# Nanobody side chains against a helical groove on a coil-containing protein

Target, a coil-containing protein (possibly one domain of it): MSKVMKDLAKFNALKLMATQLKHQCSAHDTFCELDGVTEELKDDIDKEISKAVASLEVRAGKLNSKYQGKLVDIVGISQS
Starting nanobody (VHH): EVQLVESGGGLVQAGGSLRLSCVASGIDISSHEMAWYRQPPGNERDWVATIHGSRTRYADSVKGRFTVSRDNAKNTLYLQMNSLEPEDTATYYCWDSDLFIWGQGTLVTVSS

The predicted pose of the binder on its target:
């Protein structure tokens, strides 16, 4: 397995996880109507999700920068 | 070749203001989710602000002091930073969440 192929697999996994966590924030709005969910808990959850997304984006971006931003192009199934 | 190039950083006294710019070339960013990150000396990059369409979001540490915006005609993302504090000292990076790329960064130093 080439170094490039290992980096691409890692990049794709990090990118997909960051994308999915962002979508969980949208679903979170529906969850937050449940009884017993305080504004403090909503805020804590948003902060934890934001930290996780930031960590994943930093890691994915470092890999992509190693290839001058071209890992997205190699997959070809990324967003427009 | 797609590039994000940040500018506008510099030395400023506490309480001051700066406006950062990020010019995109090789791609139209008007529909992209764009963000600002910052990396304080010796620390990890931290999320600062995000803009997607007309929606903006901010880290708690900068709410009310920083404003992210963009000018689609100039293909440029902005960060207006007011009431700067020494803790805002960092290299600021422009981020395109659709392409997963950063710019080269622009250094902001807040003294006193």
């Amino acid at each position: 397995m080439s170094k490039v192929m290992k980096d691409l697999a890692k990049f794709n996994a990090l990118k997909l996880m960051a994308t999915q966590l962002k979508h969980q924030c949208s679903a979170h709005d529906t969850f937050c109507e449940l009884d017993g969910v305080t504004e403090e808990l909503k805020d804590d959850i948003d902060k934890e999700i934001s930290k996780a997304v930031a960590s994943l984006e930093v890691r994915a971006g470092k890999l992509n920068s190693k290839y001058q931003g071209k890992l997205v192009d190699i997959v070809g199934i990324s967003q427009s | 070749e797609v590039q994000l190039v940040e500018s506008g950083g510099g030395l400023v006294q506490a309480g001051g203001s700066l406006r950062l710019s990020c010019v995109a070339s090789g791609i139209d960013i008007s529909s992209h989710e764009m963000a600002w990150y910052r990396q304080p000396p010796g620390n990890e990059r931290d999320w600062v602000a995000t803009i997607h369409g007309s929606r903006t979001r901010y880290a708690d540490s900068v709410k009310g002091r920083f404003t992210v915006s963009r000018d689609n005609a100039k293909n440029t993302l902005y960060l207006q930073m007011n009431s700067l504090e020494p803790e805002d000292t960092a290299t600021y990076y422009c981020w395109d969440s659709d392409l997963f790329i950063w710019g080269q960064g622009t250094l902001v130093t807040v003294s006193s």

## The site

Residues are numbered sequentially along each chain. The target's surface here is mostly helical. F11, K15, A18, T19 and K22 came from one stretch of its sequence, A54, E57, V58, A60, G61 and N64 from another, and V72 and D73 from a third, with G69 in a loop. It mixed small greasy patches with charged side chains.

In the starting model, the binder's CDR3 did much of the work. F100 lay against target F11, K15, E57 and A60, W95 against E57 and G61, and the backbones of L99 and F100 hydrogen-bonded to N64. In CDR1, E33 formed a salt bridge with K22. Framework residues Y37, R45 and W102 covered A54, E57, V58 and G61, while D60 paired with K47.

The structures are models, and every ranking below rests on computed interface scores, not on measured binding.

## CDR3 across the helices

The first candidate carried the swap F100D, at the CDR3 residue resting on target F11, K15, E57 and A60. It was inferior by the score, so the starting design remained the current lead. The model gave no trustworthy placement for D100. A small, charged side chain probably makes a poor substitute for an aromatic ring beside F11 and A60.

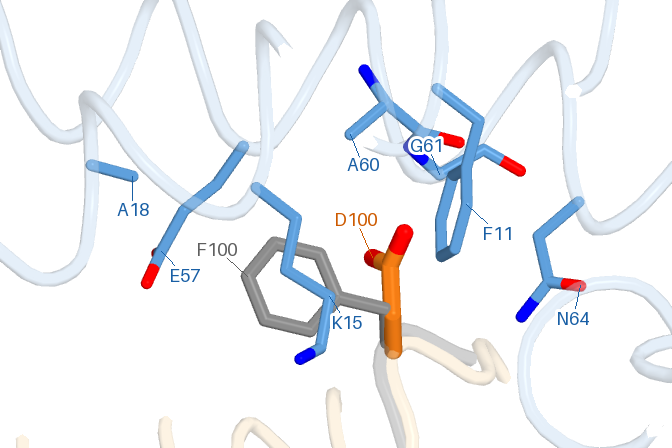
Close-up of F100D laid onto the starting design's pose, with the old side chain gray, the new one orange and target residues, including F11, K15, E57 and A60, blue. In every panel, a dashed line is a polar contact in that particular model; the text follows the consensus of the predictions, so the two can differ.

Next came S97N, also in CDR3, where the short serine made only slight contact with target K22 and E57. This candidate was far superior by the score and became the current lead. N97 hydrogen-bonded to K22, a contact that serine had not made. The longer, polar amide likely suited the lysine better.

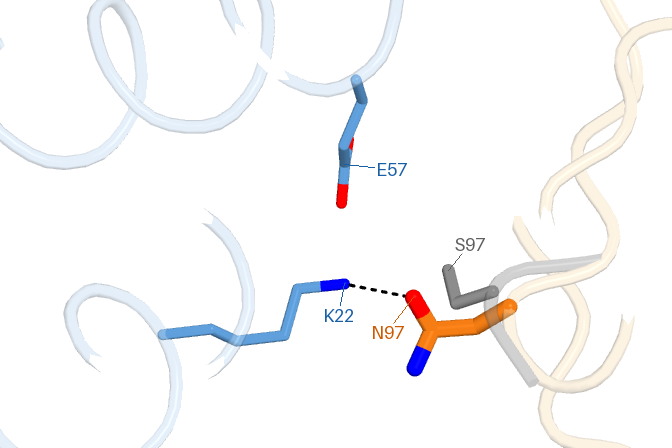
Close-up of S97N beside target K22 and E57.

L99R altered a CDR3 residue whose only listed contact was a hydrogen bond from its backbone to target N64. Predicted affinity increased, and the swap was carried forward on top of S97N. The backbone bond survived, while the new side chain formed a salt bridge with D73 and a hydrogen bond to the backbone of G69. Arginine's positive charge plausibly accounts for the gain, since it faces an acidic residue that leucine could not engage.

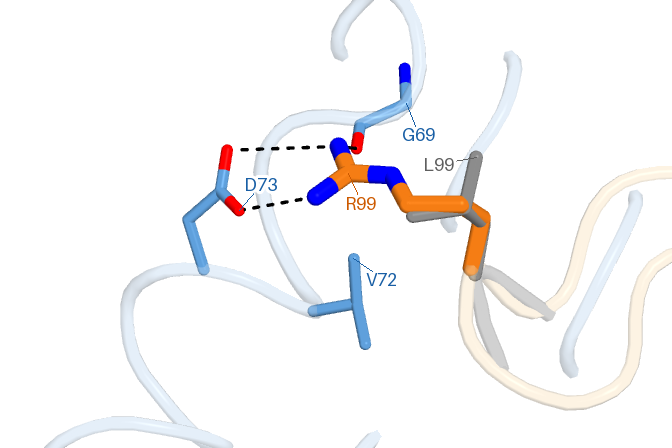
Close-up of L99R beside target G69, V72 and D73.

## The CDR1 edge at K22

E33L replaced a CDR1 glutamate. In the current lead, E33 no longer held its original salt bridge and only grazed target K22. The candidate was inferior by the score and was set aside. L33 had no steady contact with the target, although the binder's R57 picked up a salt bridge with target D29. Losing a negative charge near K22 may have cost more than that new pairing returned.

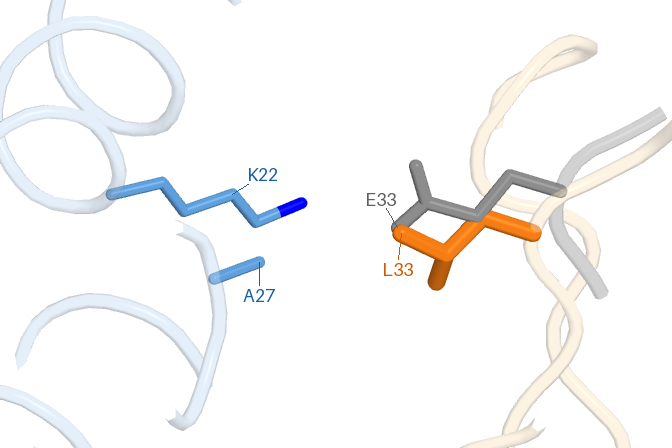
Close-up of E33L beside target K22 and A27.

## The middle and base of CDR3

F100L returned to the aromatic position, which in the current lead covered target F11, K15 and A60 while its backbone bonded to N64. Predicted affinity decreased sharply, and the lead was unchanged. L100 kept the backbone bond and the contacts with F11 and K15 but lost A60. Leucine is greasy too, so the likely shortfall was the flat breadth of an aromatic ring.

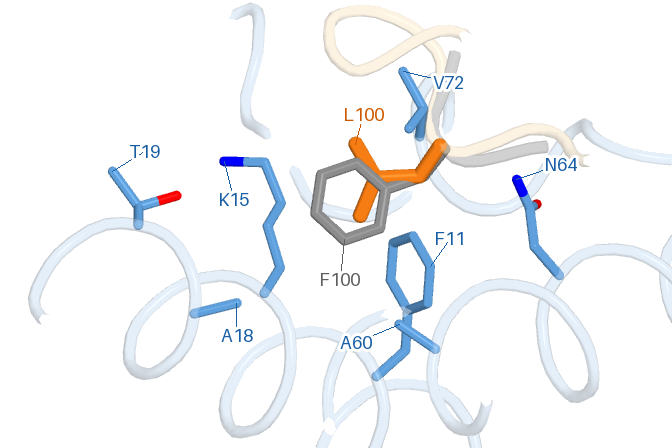
Close-up of F100L among target residues including F11, K15, A60 and N64.

D98P changed a CDR3 residue that made only marginal contact with target V72. The candidate was far inferior by the score and was dropped. P98 touched V72 just as lightly, so the contacts do not explain the fall. Proline's rigid backbone may have disturbed the loop, but that is a guess.

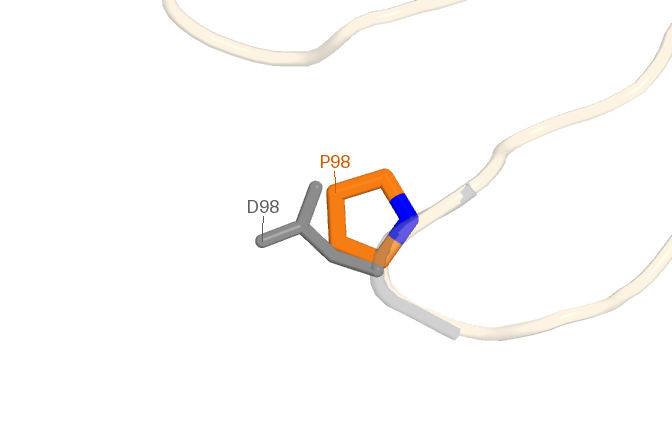
Close-up of D98P, where no target residue is close enough to be drawn.

W95L tested the tryptophan near the base of CDR3, which lay against target E57. By the score it was far inferior, leaving the current lead in place. L95 could not be placed with confidence. Leucine offers less surface than tryptophan and no aromatic ring, which probably left E57 poorly covered.

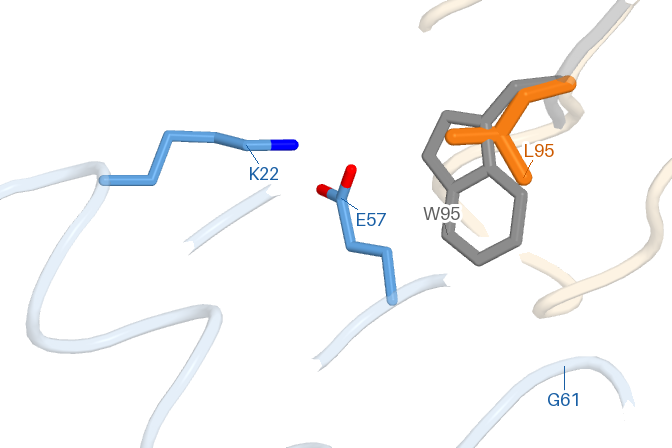
Close-up of W95L laid onto the earlier design's pose, beside target K22, E57 and G61.

W95N put a small polar side chain at the same place, again giving up the tryptophan's contact with E57. Predicted affinity decreased by a large margin, and the swap was not kept. Here too the model offered no reliable placement. Asparagine can hydrogen-bond, but that apparently did not make up for the lost aromatic bulk.

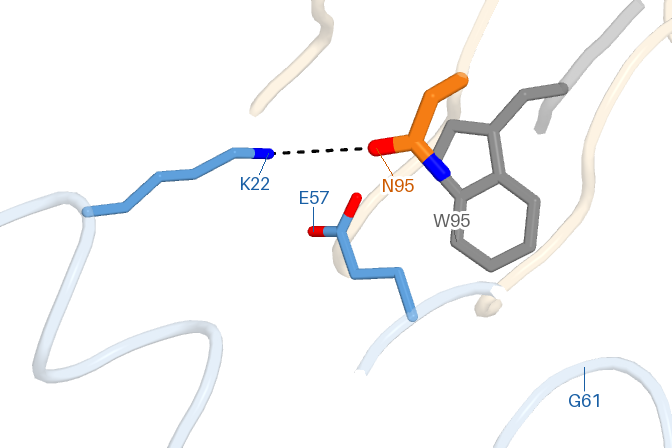
Close-up of W95N beside target K22, E57 and G61.

## K22 and the CDR1 acid

E33D shortened the CDR1 side chain that grazed target K22 while keeping its negative charge. The candidate was level with the current lead by the score, and the lead stayed as it was. D33 made no steady contact with the target. The slight touch on K22 therefore seems dispensable, while a nearby negative charge may still help, which would also fit the result for L33.

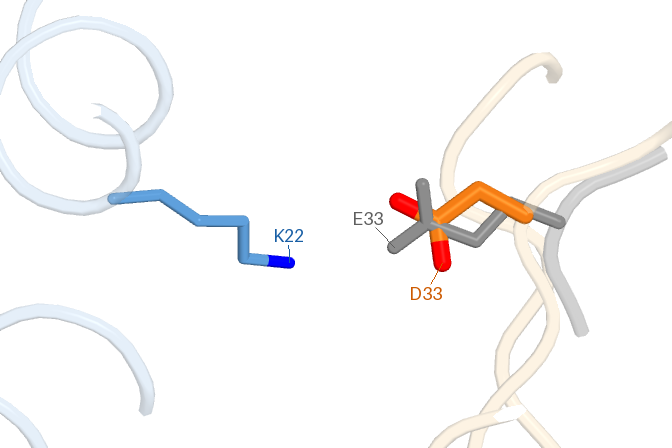
Close-up of E33D beside target K22.

## CDR3 facing G69 and D73

R99W removed the arginine that bridged to target D73 and bonded to the backbone of G69. The candidate was far inferior by the score and went no further. W99 retained the backbone bond to N64 and lay against V72 and D73. Contact with D73 persisted, then, but without the opposite charge, which is the probable reason for the drop.

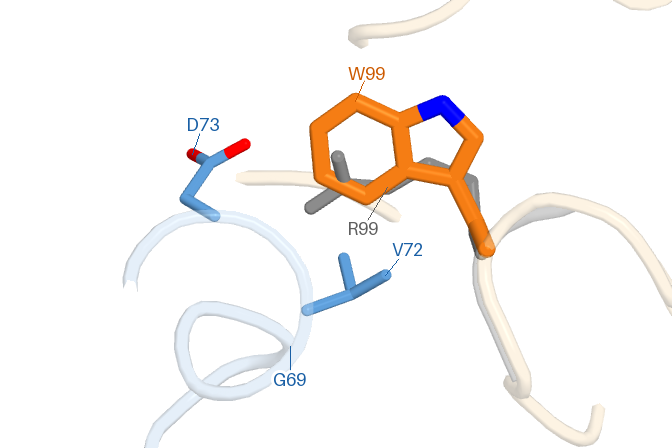
Close-up of R99W beside target G69, V72 and D73.

R99F exchanged the same arginine, with the same two side-chain contacts, for a smaller aromatic. It proved inferior by the score, though not by the wide margin seen with tryptophan, and the current lead held. F99 rested on G69 and V72 and kept the backbone bond to N64. Again, greasy contact seems not to have replaced the lost charge pairing.

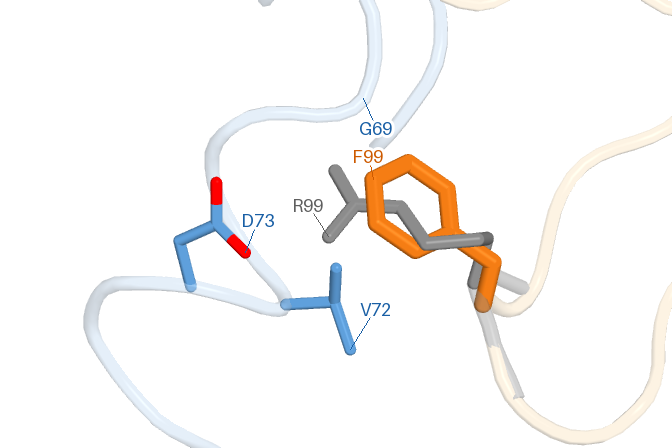
Close-up of R99F beside target G69, V72 and D73.

## Around F11 and A60

F100W enlarged the aromatic side chain seated on target F11, K15 and A60. Predicted affinity was essentially unchanged, so F100 was retained. W100 touched F11, K15, A18, E57 and A60, with the backbone bond to N64 intact. The site evidently tolerates a larger aromatic, but the wider contact brought no predicted gain.

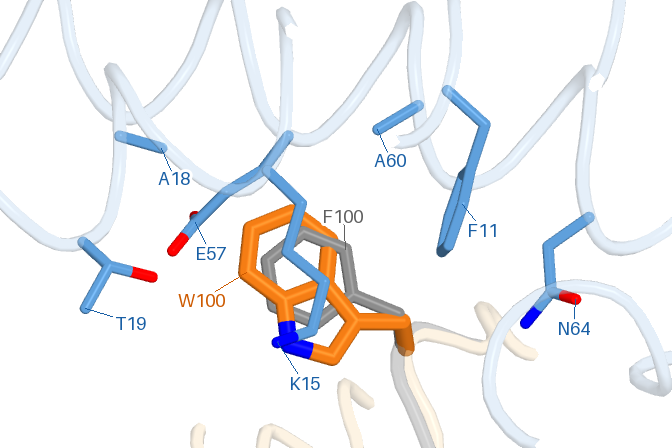
Close-up of F100W among target residues including F11, K15, A18, E57 and A60.

F100P put a compact, non-aromatic ring in that place, giving up phenylalanine's reach over F11, K15 and A60. The candidate was far inferior by the score and was discarded. P100 still met F11 and K15 and kept the backbone bond to N64, but it touched V72 instead of A60, and the modelled pose shifted. Proline is probably too small to fill the space of an aromatic.

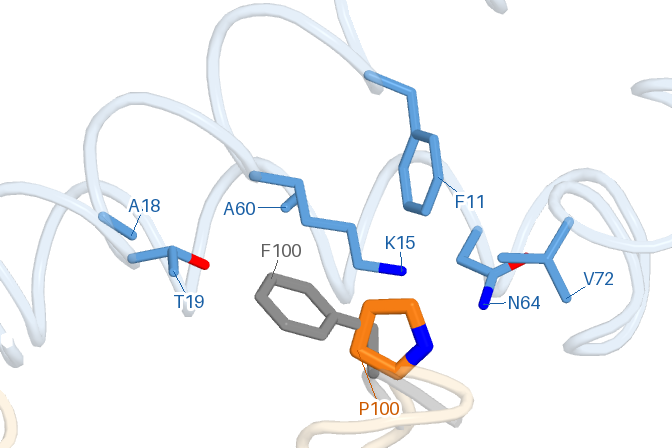
Close-up of F100P among target residues including F11, K15, A60 and V72.

D98T replaced the CDR3 aspartate that lightly touched target V72 with a small, uncharged residue. By the score the two designs were on a par, and the current lead was kept. T98 made the same marginal contact, so the aspartate's charge seems to matter little here.

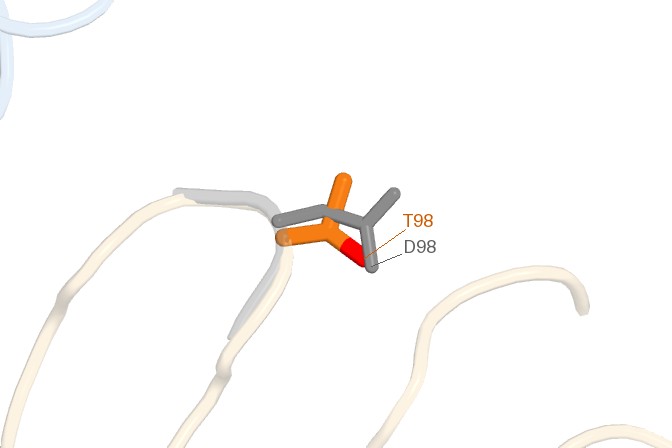
Close-up of D98T, where no target residue is close enough to be drawn.

F100R set a long, positively charged side chain where phenylalanine had covered F11, K15 and A60. Predicted affinity decreased greatly, and the swap was rejected. No dependable placement emerged for R100. A positive charge close to K15 and greasy F11 was likely unwelcome.

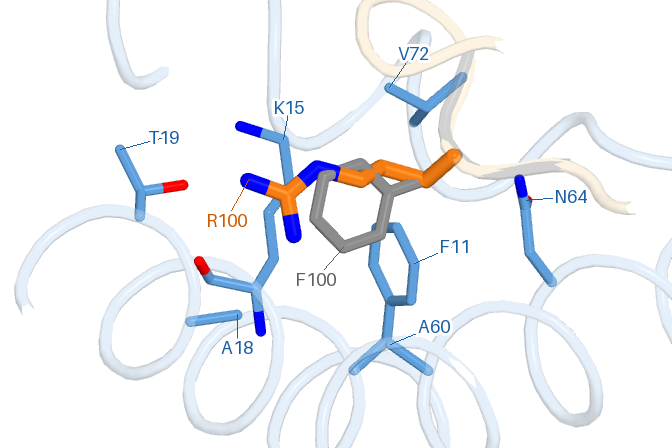
Close-up of F100R laid onto the earlier design's pose, among target residues including F11, K15, A60 and N64.

D98L tried a greasy side chain at the position brushing V72. The candidate matched the current lead by the score and did not displace it. L98 touched V72 no more firmly than aspartate had, which fits a side chain that contributes little to the interface.

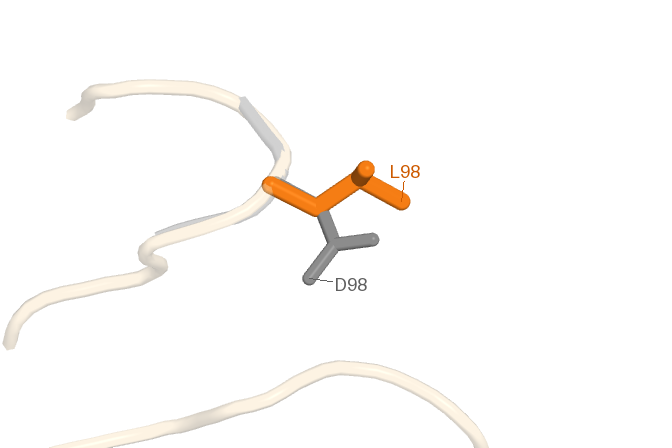
Close-up of D98L, where no target residue is close enough to be drawn.

## The finished interface

The best design overall was the start plus S97N and L99R, far superior to the start by the score, with moderate confidence in its modelled interface.

Final design: EVQLVESGGGLVQAGGSLRLSCVASGIDISSHEMAWYRQPPGNERDWVATIHGSRTRYADSVKGRFTVSRDNAKNTLYLQMNSLEPEDTATYYCWDNDRFIWGQGTLVTVSS

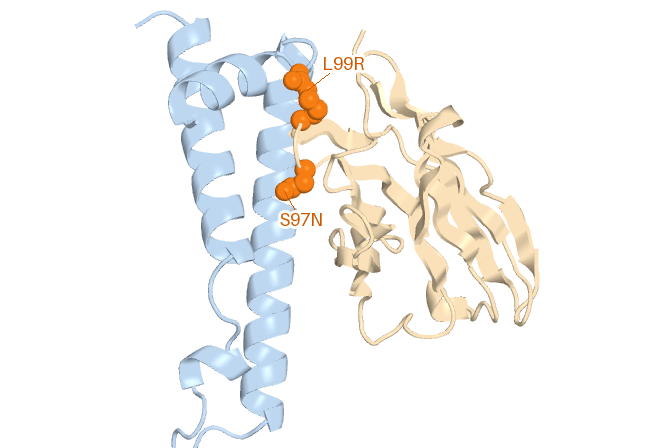
The whole final complex, with the target pale blue, the binder pale orange and the side chains that differ from the start shown as orange spheres.

## What this target wants from a binder

The predictions favor an aromatic at binder position 100, set against target F11, K15 and A60. Phenylalanine and tryptophan scored alike, while leucine, proline, aspartate and arginine all fell short, even where the backbone bond to N64 survived. Position 95 favors tryptophan over E57, and neither leucine nor asparagine could stand in for it.

At position 99, arginine is favored for reaching D73 and the backbone of G69; leucine, tryptophan and phenylalanine all ranked lower. At position 97, asparagine is favored over serine for its bond to K22, though no other residue was tried. An acid at position 33 looks preferable to leucine, but its direct contact seems unimportant. Position 98 accepts aspartate, threonine or leucine, and proline is best avoided.

Framework residues Y37, R45 and W102 also line the modelled interface against A54, E57, V58 and G61. They were never varied, so their importance remains untested.